A nanobody against a DUF7878 domain-containing protein

The target is a DUF7878 domain-containing protein, or possibly one domain of it. Its site is made of helices and loops, with a hydrophobic patch beside a row of acidic side chains.

Target sequence: MGSARGDQALKFACRNFGAPDLRRRGLTASSAPVAVLLVDIEADLAISDGSRTLWNEERFPVAELARALSLWLRLPDGERGNFTFDSMTYDVLGAVRITASDEGWQVGSVFAADAPIPPVTWESLLPELVDFIEEVRDRVTALGINPDFIPGF

Starting nanobody: EVQLVESGGGLVQAGGSLRLSCAASGRTSLLIIMGWFRQAPGKERTFVARITTKGSYTYYADSVKGRFTISRDNAKNTVYLQMNSLKPEDTAIYYCAALSIEYISQGYAYWGQGTQVTVSS

The two are predicted to dock like this:
């Protein structure tokens, strides 16, 4: 049920996007340090193949992920390598991983190692990663926060 | 290769409107962002607006937010910049640019020749 013929495109979706802990900390959109924004901006993140949810995590640090992905994509092609999300929220590396193989690029998580997402092509993955980054920047802006701590394209 | 051709520039009175178009041709399936930059005489080229080609997410420079709208035609590989409430400081050559899968780490690799917008007071 993973990748069916013609359904190799992944989609990243955010629900319940917000920064609910800022007010509790006594901070506003304009007063919060970047390190706080990276931790407090969260959403329920789901990855799907267009027909079903393949992976999801509630209250995920989506701004931190978007920033990490944006910086990774800016590395020169020969130096970029695999992506391993190193989050301030988690004790272990790889809450999100993007790994090259002979069969394409595999998006995965150390929290779901027994339910791997089938590999996809770079040509299908890269536009989705860019859309995710730009969606998060847009959602951050809608909260009244300057999105520049997440580099845009 | 990809070619970008701008049109729609001209002379307009302050407070007026113009609509710029940018048509992309060639290997357009490789494009993931299209956008507009502008360059006033003697100044550096600056960002105006961009749109993603898959999800149509937009972003604007602060100086144009609320006045300019970027959009695209899904079928024609064309992006538009609707410019309303124009001011003399919007006077510039406007360039269409595109970011490609092939050059994601290098920034905007494709550029048009530019179209002049002149806003008179």
């Amino acid at each position: 049920m993973g990748s069916a013929r013609g359904d190799q495109a992944l989609k990243f979706a955010c629900r319940n996007f917000g920064a609910p802990d800022l007010r509790r900390r006594g901070l506003t959109a304009s007063s919060a340090p970047v390190a706080v924004l990276l931790v407090d901006i969260e959403a329920d993140l789901a990855i799907s193949d267009g027909s079903r949810t393949l992976w999801n995590e509630e209250r995920f640090p989506v701004a931190e992920l978007a920033r990490a992905l944006s910086l990774w994509l800016r590395l020169p092609d020969g130096e970029r390598g695999n992506f391993t999300f190193d989050s301030m929220t988690y004790d272990v590396l790889g809450a999100v991983r993007i790994t090259a193989s002979d069969e394409g690029w595999q998006v995965g998580s150390v929290f779901a190692a027994d339910a791997p997402i089938p590999p996809v092509t770079w040509e299908s993955l890269l536009p989705e990663l860019v859309d995710f980054i730009e969606e998060v920047r847009d959602r951050v802006t809608a909260l009244g926060i300057n999105p520049d701590f997440i580099p845009g394209f | 290769e990809v070619q970008l051709v701008e049109s729609g520039g001209g002379l307009v009175q302050a407070g007026g409107s113009l609509r710029l178009s940018c048509a992309a041709s060639g290997r357009t399936s490789l494009l993931i962002i299209m956008g507009w930059f502008r360059q006033a005489p003697g100044k550096e080229r600056t960002f105006v607006a961009r749109i993603t080609t898959k999800g149509s997410y937009t972003y604007y420079a602060d100086s144009v937010k609320g006045r300019f709208t970027i959009s695209r035609d899904n079928a024609k590989n064309t992006v538009y910049l609707q410019m309303n409430s124009l001011k003399p400081e919007d006077t510039a050559i406007y360039y269409c640019a595109a970011l490609s899968i092939e050059y994601i780490s290098q920034g905007y690799a494709y550029w048009g020749q530019g179209t002049q917008v002149t806003v008179s007071s």

All structures and binding outcomes here are computed predictions, and none comes from an assay. Numbering is sequential along each chain and follows no antibody scheme.

At the start, the binder's CDR1 and CDR3 loops cover target Leu126, Pro127, Val130 and Phe153, while CDR2 faces target Glu128, Asp131, Glu134 and Glu135. Each nanobody mutant is made from, and compared with, the parent sequence, meaning the best design so far.

1. Arg50 to Glu is paired with Ser105 to Val. Arg50 forms a salt bridge with target Glu134, lies against Phe153 and hydrogen-bonds to its backbone; Ser105 touches target Arg74. In this mutant, the predicted interaction is greatly weakened. No reliable pose emerges, plausibly because the charge reversal sets one carboxylate against another.

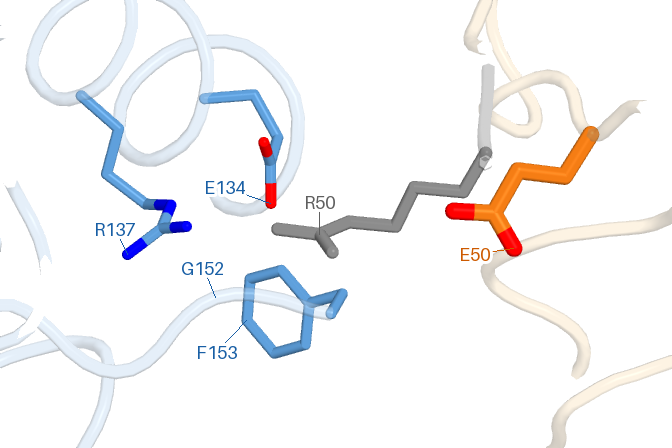
Arg50 to Glu is shown near target Glu134, Arg137 and Phe153, with the old side chain gray, the new one orange and target residues blue. Each close-up shows one of several predicted models, with close polar atoms joined by dashes; the text follows the consensus of the predictions, so the two can differ.

2. Tyr59 to Asn, Leu99 to Pro and Ile104 to Phe come together. Tyr59 grazes target Arg137 and Asp148, Leu99 grazes target Phe153, and Ile104 rests on target Leu126 and Phe153. If these changes are introduced, the predicted verdict for binding is impairment. The binder cannot be placed with confidence; proline may distort CDR3, or phenylalanine may crowd the patch.

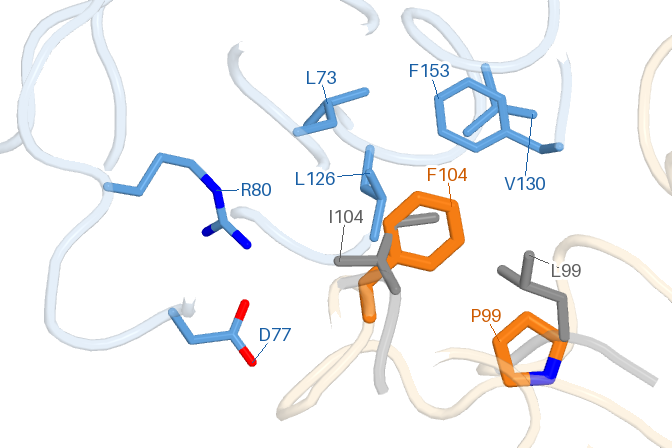
Ile104 to Phe and Leu99 to Pro are shown with target Leu73, Leu126, Val130 and Phe153.

3. Tyr57 lies along target Asp131, Glu134 and Glu135, and Ser105 meets target Arg74. It is Tyr57 to Lys and Ser105 to Tyr that are examined here: predicted binding worsens sharply. The pose is uncertain. Although lysine complements the acids, it may be a poor substitute for a broad ring, and tyrosine may be too large at position 105.

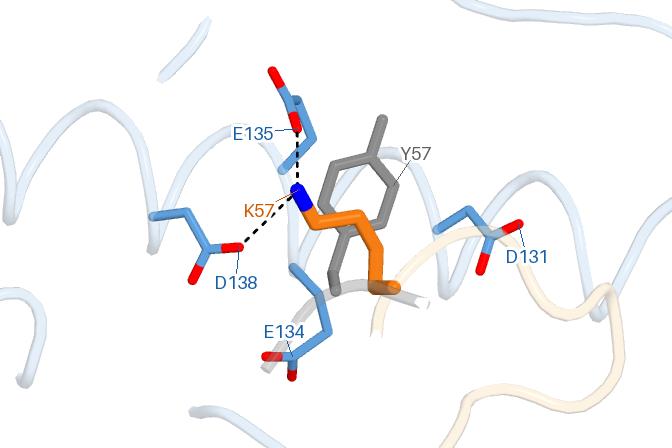
Tyr57 to Lys is shown with target Asp131, Glu134, Glu135 and Asp138.

4. Arg50 to Ile and Tyr108 to Ile replace residues that touch target Phe153, the arginine also pairing with target Glu134. In this mutant, the modelled interaction is much weaker. No dependable complex forms, perhaps because isoleucine supplies neither the charge of arginine nor the flat face of tyrosine.

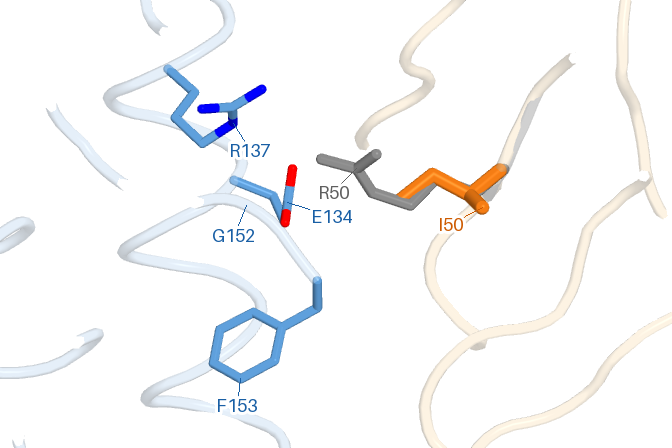
Arg50 to Ile is laid onto the parent's pose beside target Glu134, Arg137 and Phe153.

5. Tyr59 to Arg accompanies Ile101 to Val and Ile104 to Arg. Tyr59 is peripheral, whereas Ile101 covers target Glu123, Leu126 and Pro127, and Ile104 covers target Leu126 and Phe153. With these changes, the computed verdict is severe impairment. The new contacts are unresolved, but burying a charge at position 104 is a likely cost.

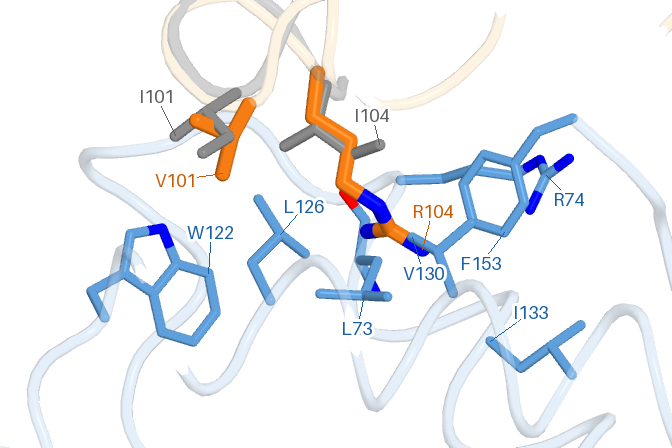
Ile104 to Arg and Ile101 to Val are laid onto the parent's pose near target Arg74, Trp122, Leu126 and Phe153.

6. Met34 to Ile and Ser100 to Ala alter CDR1 and CDR3 residues that have no steady contact with the target. Here predicted binding improves, and both changes enter the parent sequence. Neither new residue engages the target, and binder Ile101 loses its contact with target Pro127, so the contacts do not explain the gain.

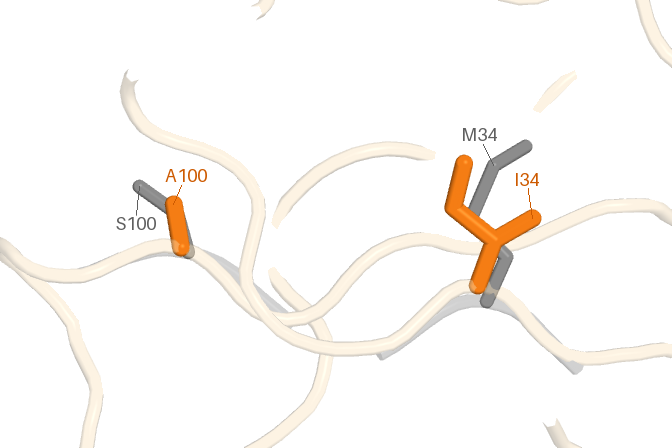
Met34 to Ile and Ser100 to Ala are shown, with no target residue near enough to draw.

7. Leu31 to Ile and Ile32 to Leu exchange neighbouring isomers. Only Ile32 sits steadily on the target, at Leu126, Pro127 and Val130. In this mutant, the predicted interaction is strengthened, and both changes are kept. Leu32 retains target Leu126 and Pro127 but not Val130, and Ile31 gains no partner. A more comfortable loop shape is one possible reason.

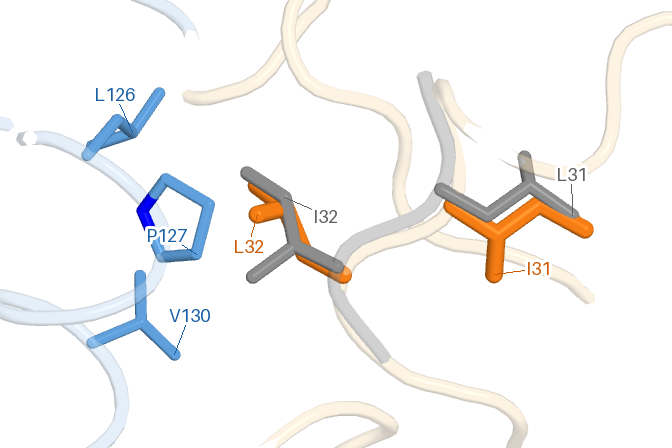
Ile32 to Leu and Leu31 to Ile are shown with target Leu126, Pro127 and Val130.

8. Thr52 to His comes with Ser105 to Met. Thr52 hydrogen-bonds to target Asp131 and touches Glu134, while Ser105 adjoins target Arg74. If both changes are made, binding is expected to be heavily impaired. No convincing pose is found, suggesting that one or both positions lack room for a larger side chain.

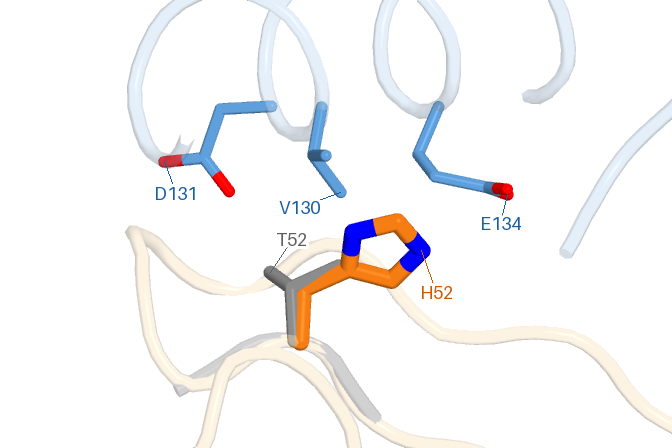
Thr52 to His is laid onto the parent's pose beside target Val130, Asp131 and Glu134.

9. The backbone of Gly55 hydrogen-bonds to target Asp131, and Tyr108 rests on target Phe153, now also bonding to its backbone. It is Gly55 to Lys and Tyr108 to Asn that are tested: predicted binding worsens greatly. The binder's placement is unreliable. Loss of the aromatic ring may be responsible, although the changes are not separated.

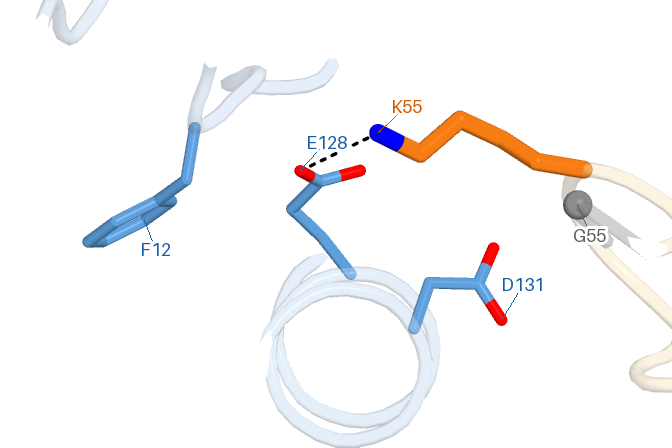
Gly55 to Lys is shown with target Phe12, Glu128 and Asp131.

10. Leu32 to Gly, Gly55 to Ala and Tyr57 to Ile are combined. Leu32 covers target Leu126 and Pro127, Gly55 bonds to target Asp131, and Tyr57 lines the acidic row, hydrogen-bonding to target Glu135. In this mutant, the computed interaction is far weaker. No pose is trustworthy, probably because packing surface is stripped from both CDR1 and CDR2.

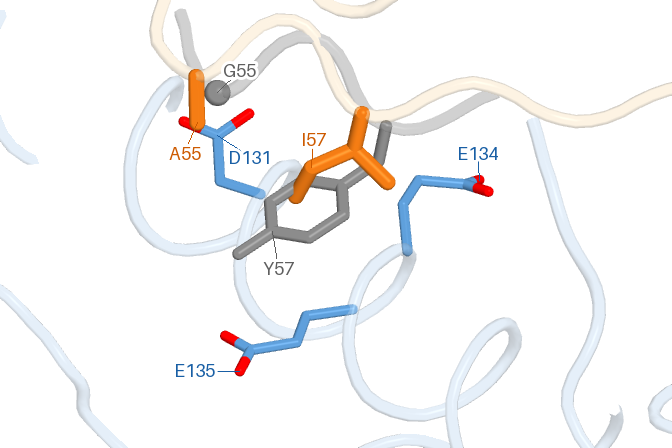
Tyr57 to Ile and Gly55 to Ala are shown with target Asp131, Glu134 and Glu135.

11. Arg50 to Trp joins Thr58 to Lys and Ile104 to Val. Arg50 links target Glu134 and Phe153, Thr58 brushes target Asp138, and Ile104 meets target Leu126 and Phe153. If these are introduced, the predicted verdict is a large impairment. The complex is poorly defined; tryptophan cannot form the salt bridge, and valine may underfill the patch.

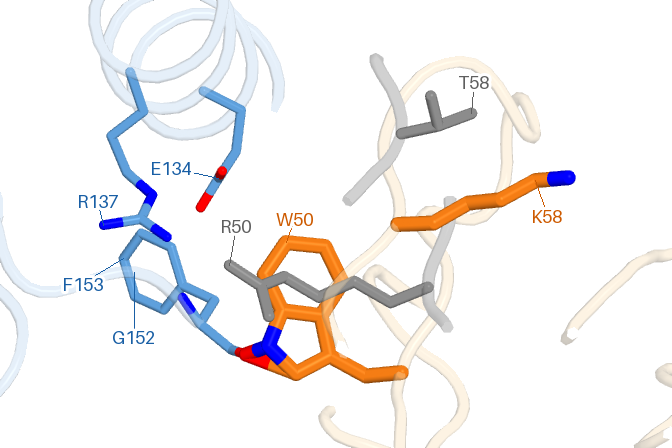
Arg50 to Trp and Thr58 to Lys are shown with target Glu134, Arg137 and Phe153.

12. Thr53 to Trp, Lys54 to Arg and Gly55 to Lys rewrite a stretch of CDR2. Thr53 has no steady partner, Lys54 pairs with target Glu128 and touches Pro127 and Asp131, and Gly55 bonds to target Asp131. Here predicted binding improves, and the mutant becomes the parent sequence. Arg54 forms salt bridges with both target Glu128 and Asp131, Lys55 leans on that aspartate, and Trp53 stays unengaged. Binder Tyr57 trades target Asp131 for Asp138, and hydrogen bonds from positions 52, 55 and 57 disappear. Better charge pairing may outweigh these losses. Since Lys55 is tolerated here, suspicion in mutant 9 falls mainly on Asn108.

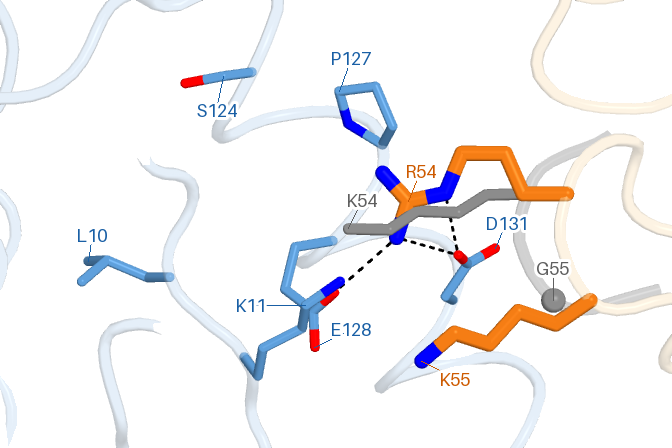
Lys54 to Arg and Gly55 to Lys are shown with target Pro127, Glu128 and Asp131.

13. Arg50 to Asp, Tyr59 to Trp and Glu102 to His are made together. Arg50 engages target Glu134, Gly152 and Phe153; Tyr59 now touches target Pro147 and hydrogen-bonds to Asp148; Glu102 skims target Asp77. In this mutant, the predicted interaction is drastically weakened. It has no clear pose, and repulsion between Asp50 and target Glu134 is a reasonable suspect.

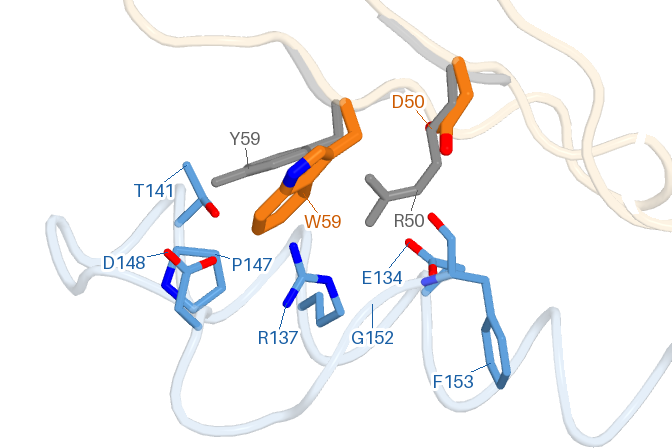
Arg50 to Asp and Tyr59 to Trp are laid onto the parent's pose near target Glu134, Pro147, Asp148 and Phe153.

14. Leu32 to Tyr is paired with Tyr108 to Met. In this parent, Leu32 spans target Leu126, Pro127 and Val130, and Tyr108 both touches and hydrogen-bonds to target Phe153. With these changes, the expected verdict for binding is severe impairment. Contacts cannot be assigned, but tyrosine may overfill position 32, while methionine lacks a ring at 108.

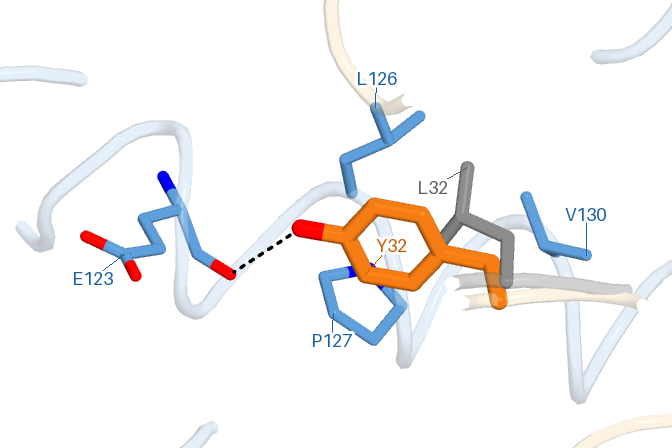
Leu32 to Tyr is shown with target Glu123, Leu126, Pro127 and Val130.

15. Ile33 touches target Val130, Glu134 and Phe153, and Ile101 touches target Glu123, Leu126 and, once again, Pro127. It is Ile33 to Leu and Ile101 to Asn that are considered: predicted binding worsens. Leu33 keeps only target Phe153, and Asn101 only target Leu126. Thinner coverage of the hydrophobic patch is the likely cause.

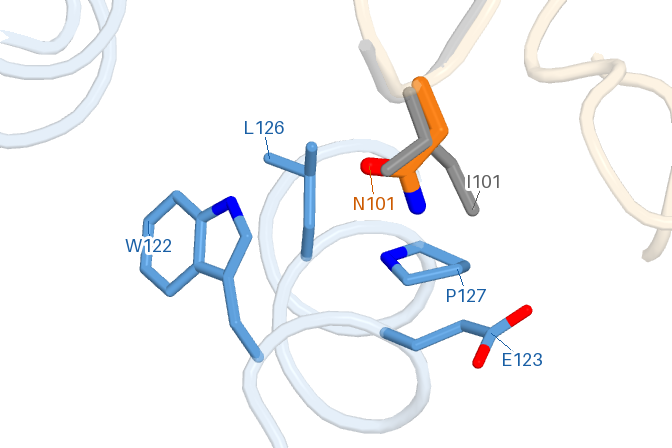
Ile101 to Asn is shown with target Trp122, Glu123, Leu126 and Pro127.

16. Leu30 to Ser and Ser56 to Gly, at positions without steady target contact, accompany Tyr108 to Phe, opposite target Phe153. In this mutant, the modelled interaction is strengthened, and all the changes are carried forward. Phe108 keeps the packing without the hydrogen bond, suggesting that the ring matters more than the hydroxyl. Binder Arg50 and Tyr59 lose touch with target Gly152 and Pro147, respectively, and the contacts leave the gain unexplained.

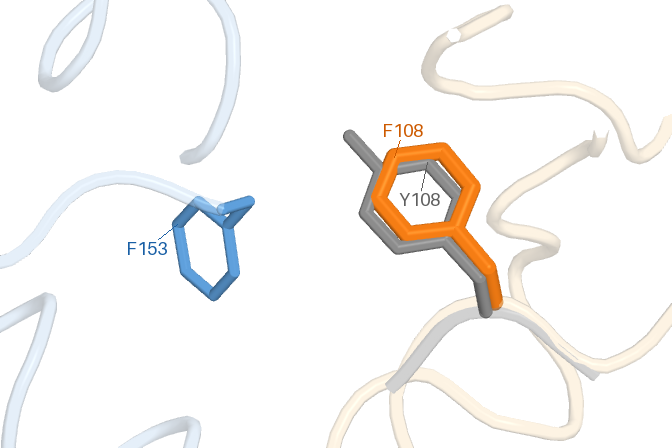
Tyr108 to Phe is shown with target Phe153.

17. Lys55 to Ile comes with Tyr59 to Glu. Lys55 now pairs with target Glu128 besides touching Asp131, and Tyr59 hydrogen-bonds to target Asp148. If both are introduced, predicted binding is about the same, and the parent sequence stays. Ile55 still touches target Asp131, while Glu59 forms a salt bridge with target Arg137 but lies near the like charges of Glu134 and Asp148. Binder Tyr57 loses contact with target Glu134. Gains and losses may roughly cancel.

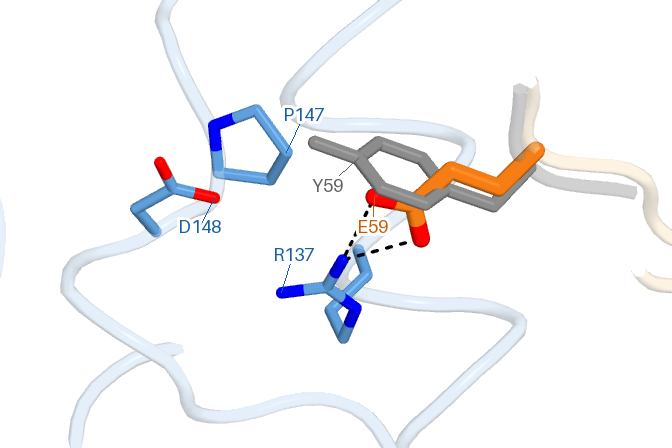
Tyr59 to Glu is shown with target Arg137, Pro147 and Asp148.

The best design overall is mutant 16, which accumulates the changes of mutants 6, 7 and 12 along with its own. Its interface is modelled with confidence, and it is predicted to bind far better than the starting nanobody.

Final sequence: EVQLVESGGGLVQAGGSLRLSCAASGRTSSILIIGWFRQAPGKERTFVARITWRKGYTYYADSVKGRFTISRDNAKNTVYLQMNSLKPEDTAIYYCAALAIEYISQGFAYWGQGTQVTVSS

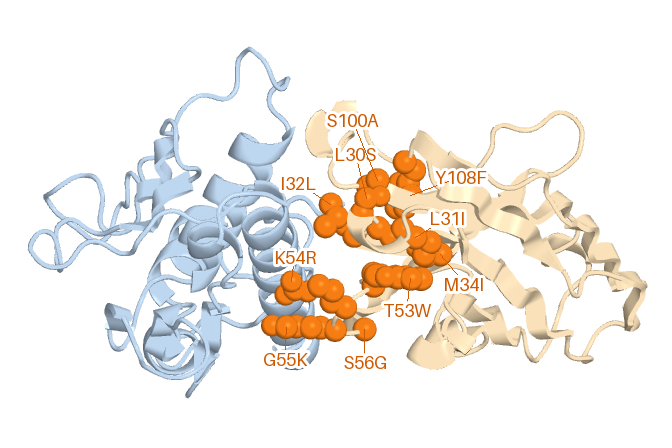
The final complex is shown with the target pale blue, the binder pale orange and side chains that differ from the start as orange spheres.

For the target's hydrophobic patch, the predictions favor aliphatic binder residues: Leu32, Ile33, Leu99, Ile101 and Ile104. They also favor an aromatic ring at binder position 108 against target Phe153, with no need for a hydroxyl. Along the acidic row they favor a basic CDR2, with Arg50 joining target Glu134 to Phe153 and Arg54 pairing with target Glu128 and Asp131, supported by compact Thr52 and the ring of Tyr57. Binder Ser105 remains small beside target Arg74 and Asp77, whereas binder positions 55 and 59 allow some variation.

The predictions disfavor mutants that replace Arg50, remove the ring at 57 or 108, enlarge 52 or 105, or put polar or aromatic side chains in the aliphatic cluster. Because every mutant combines changes, each preference for a single position remains an inference.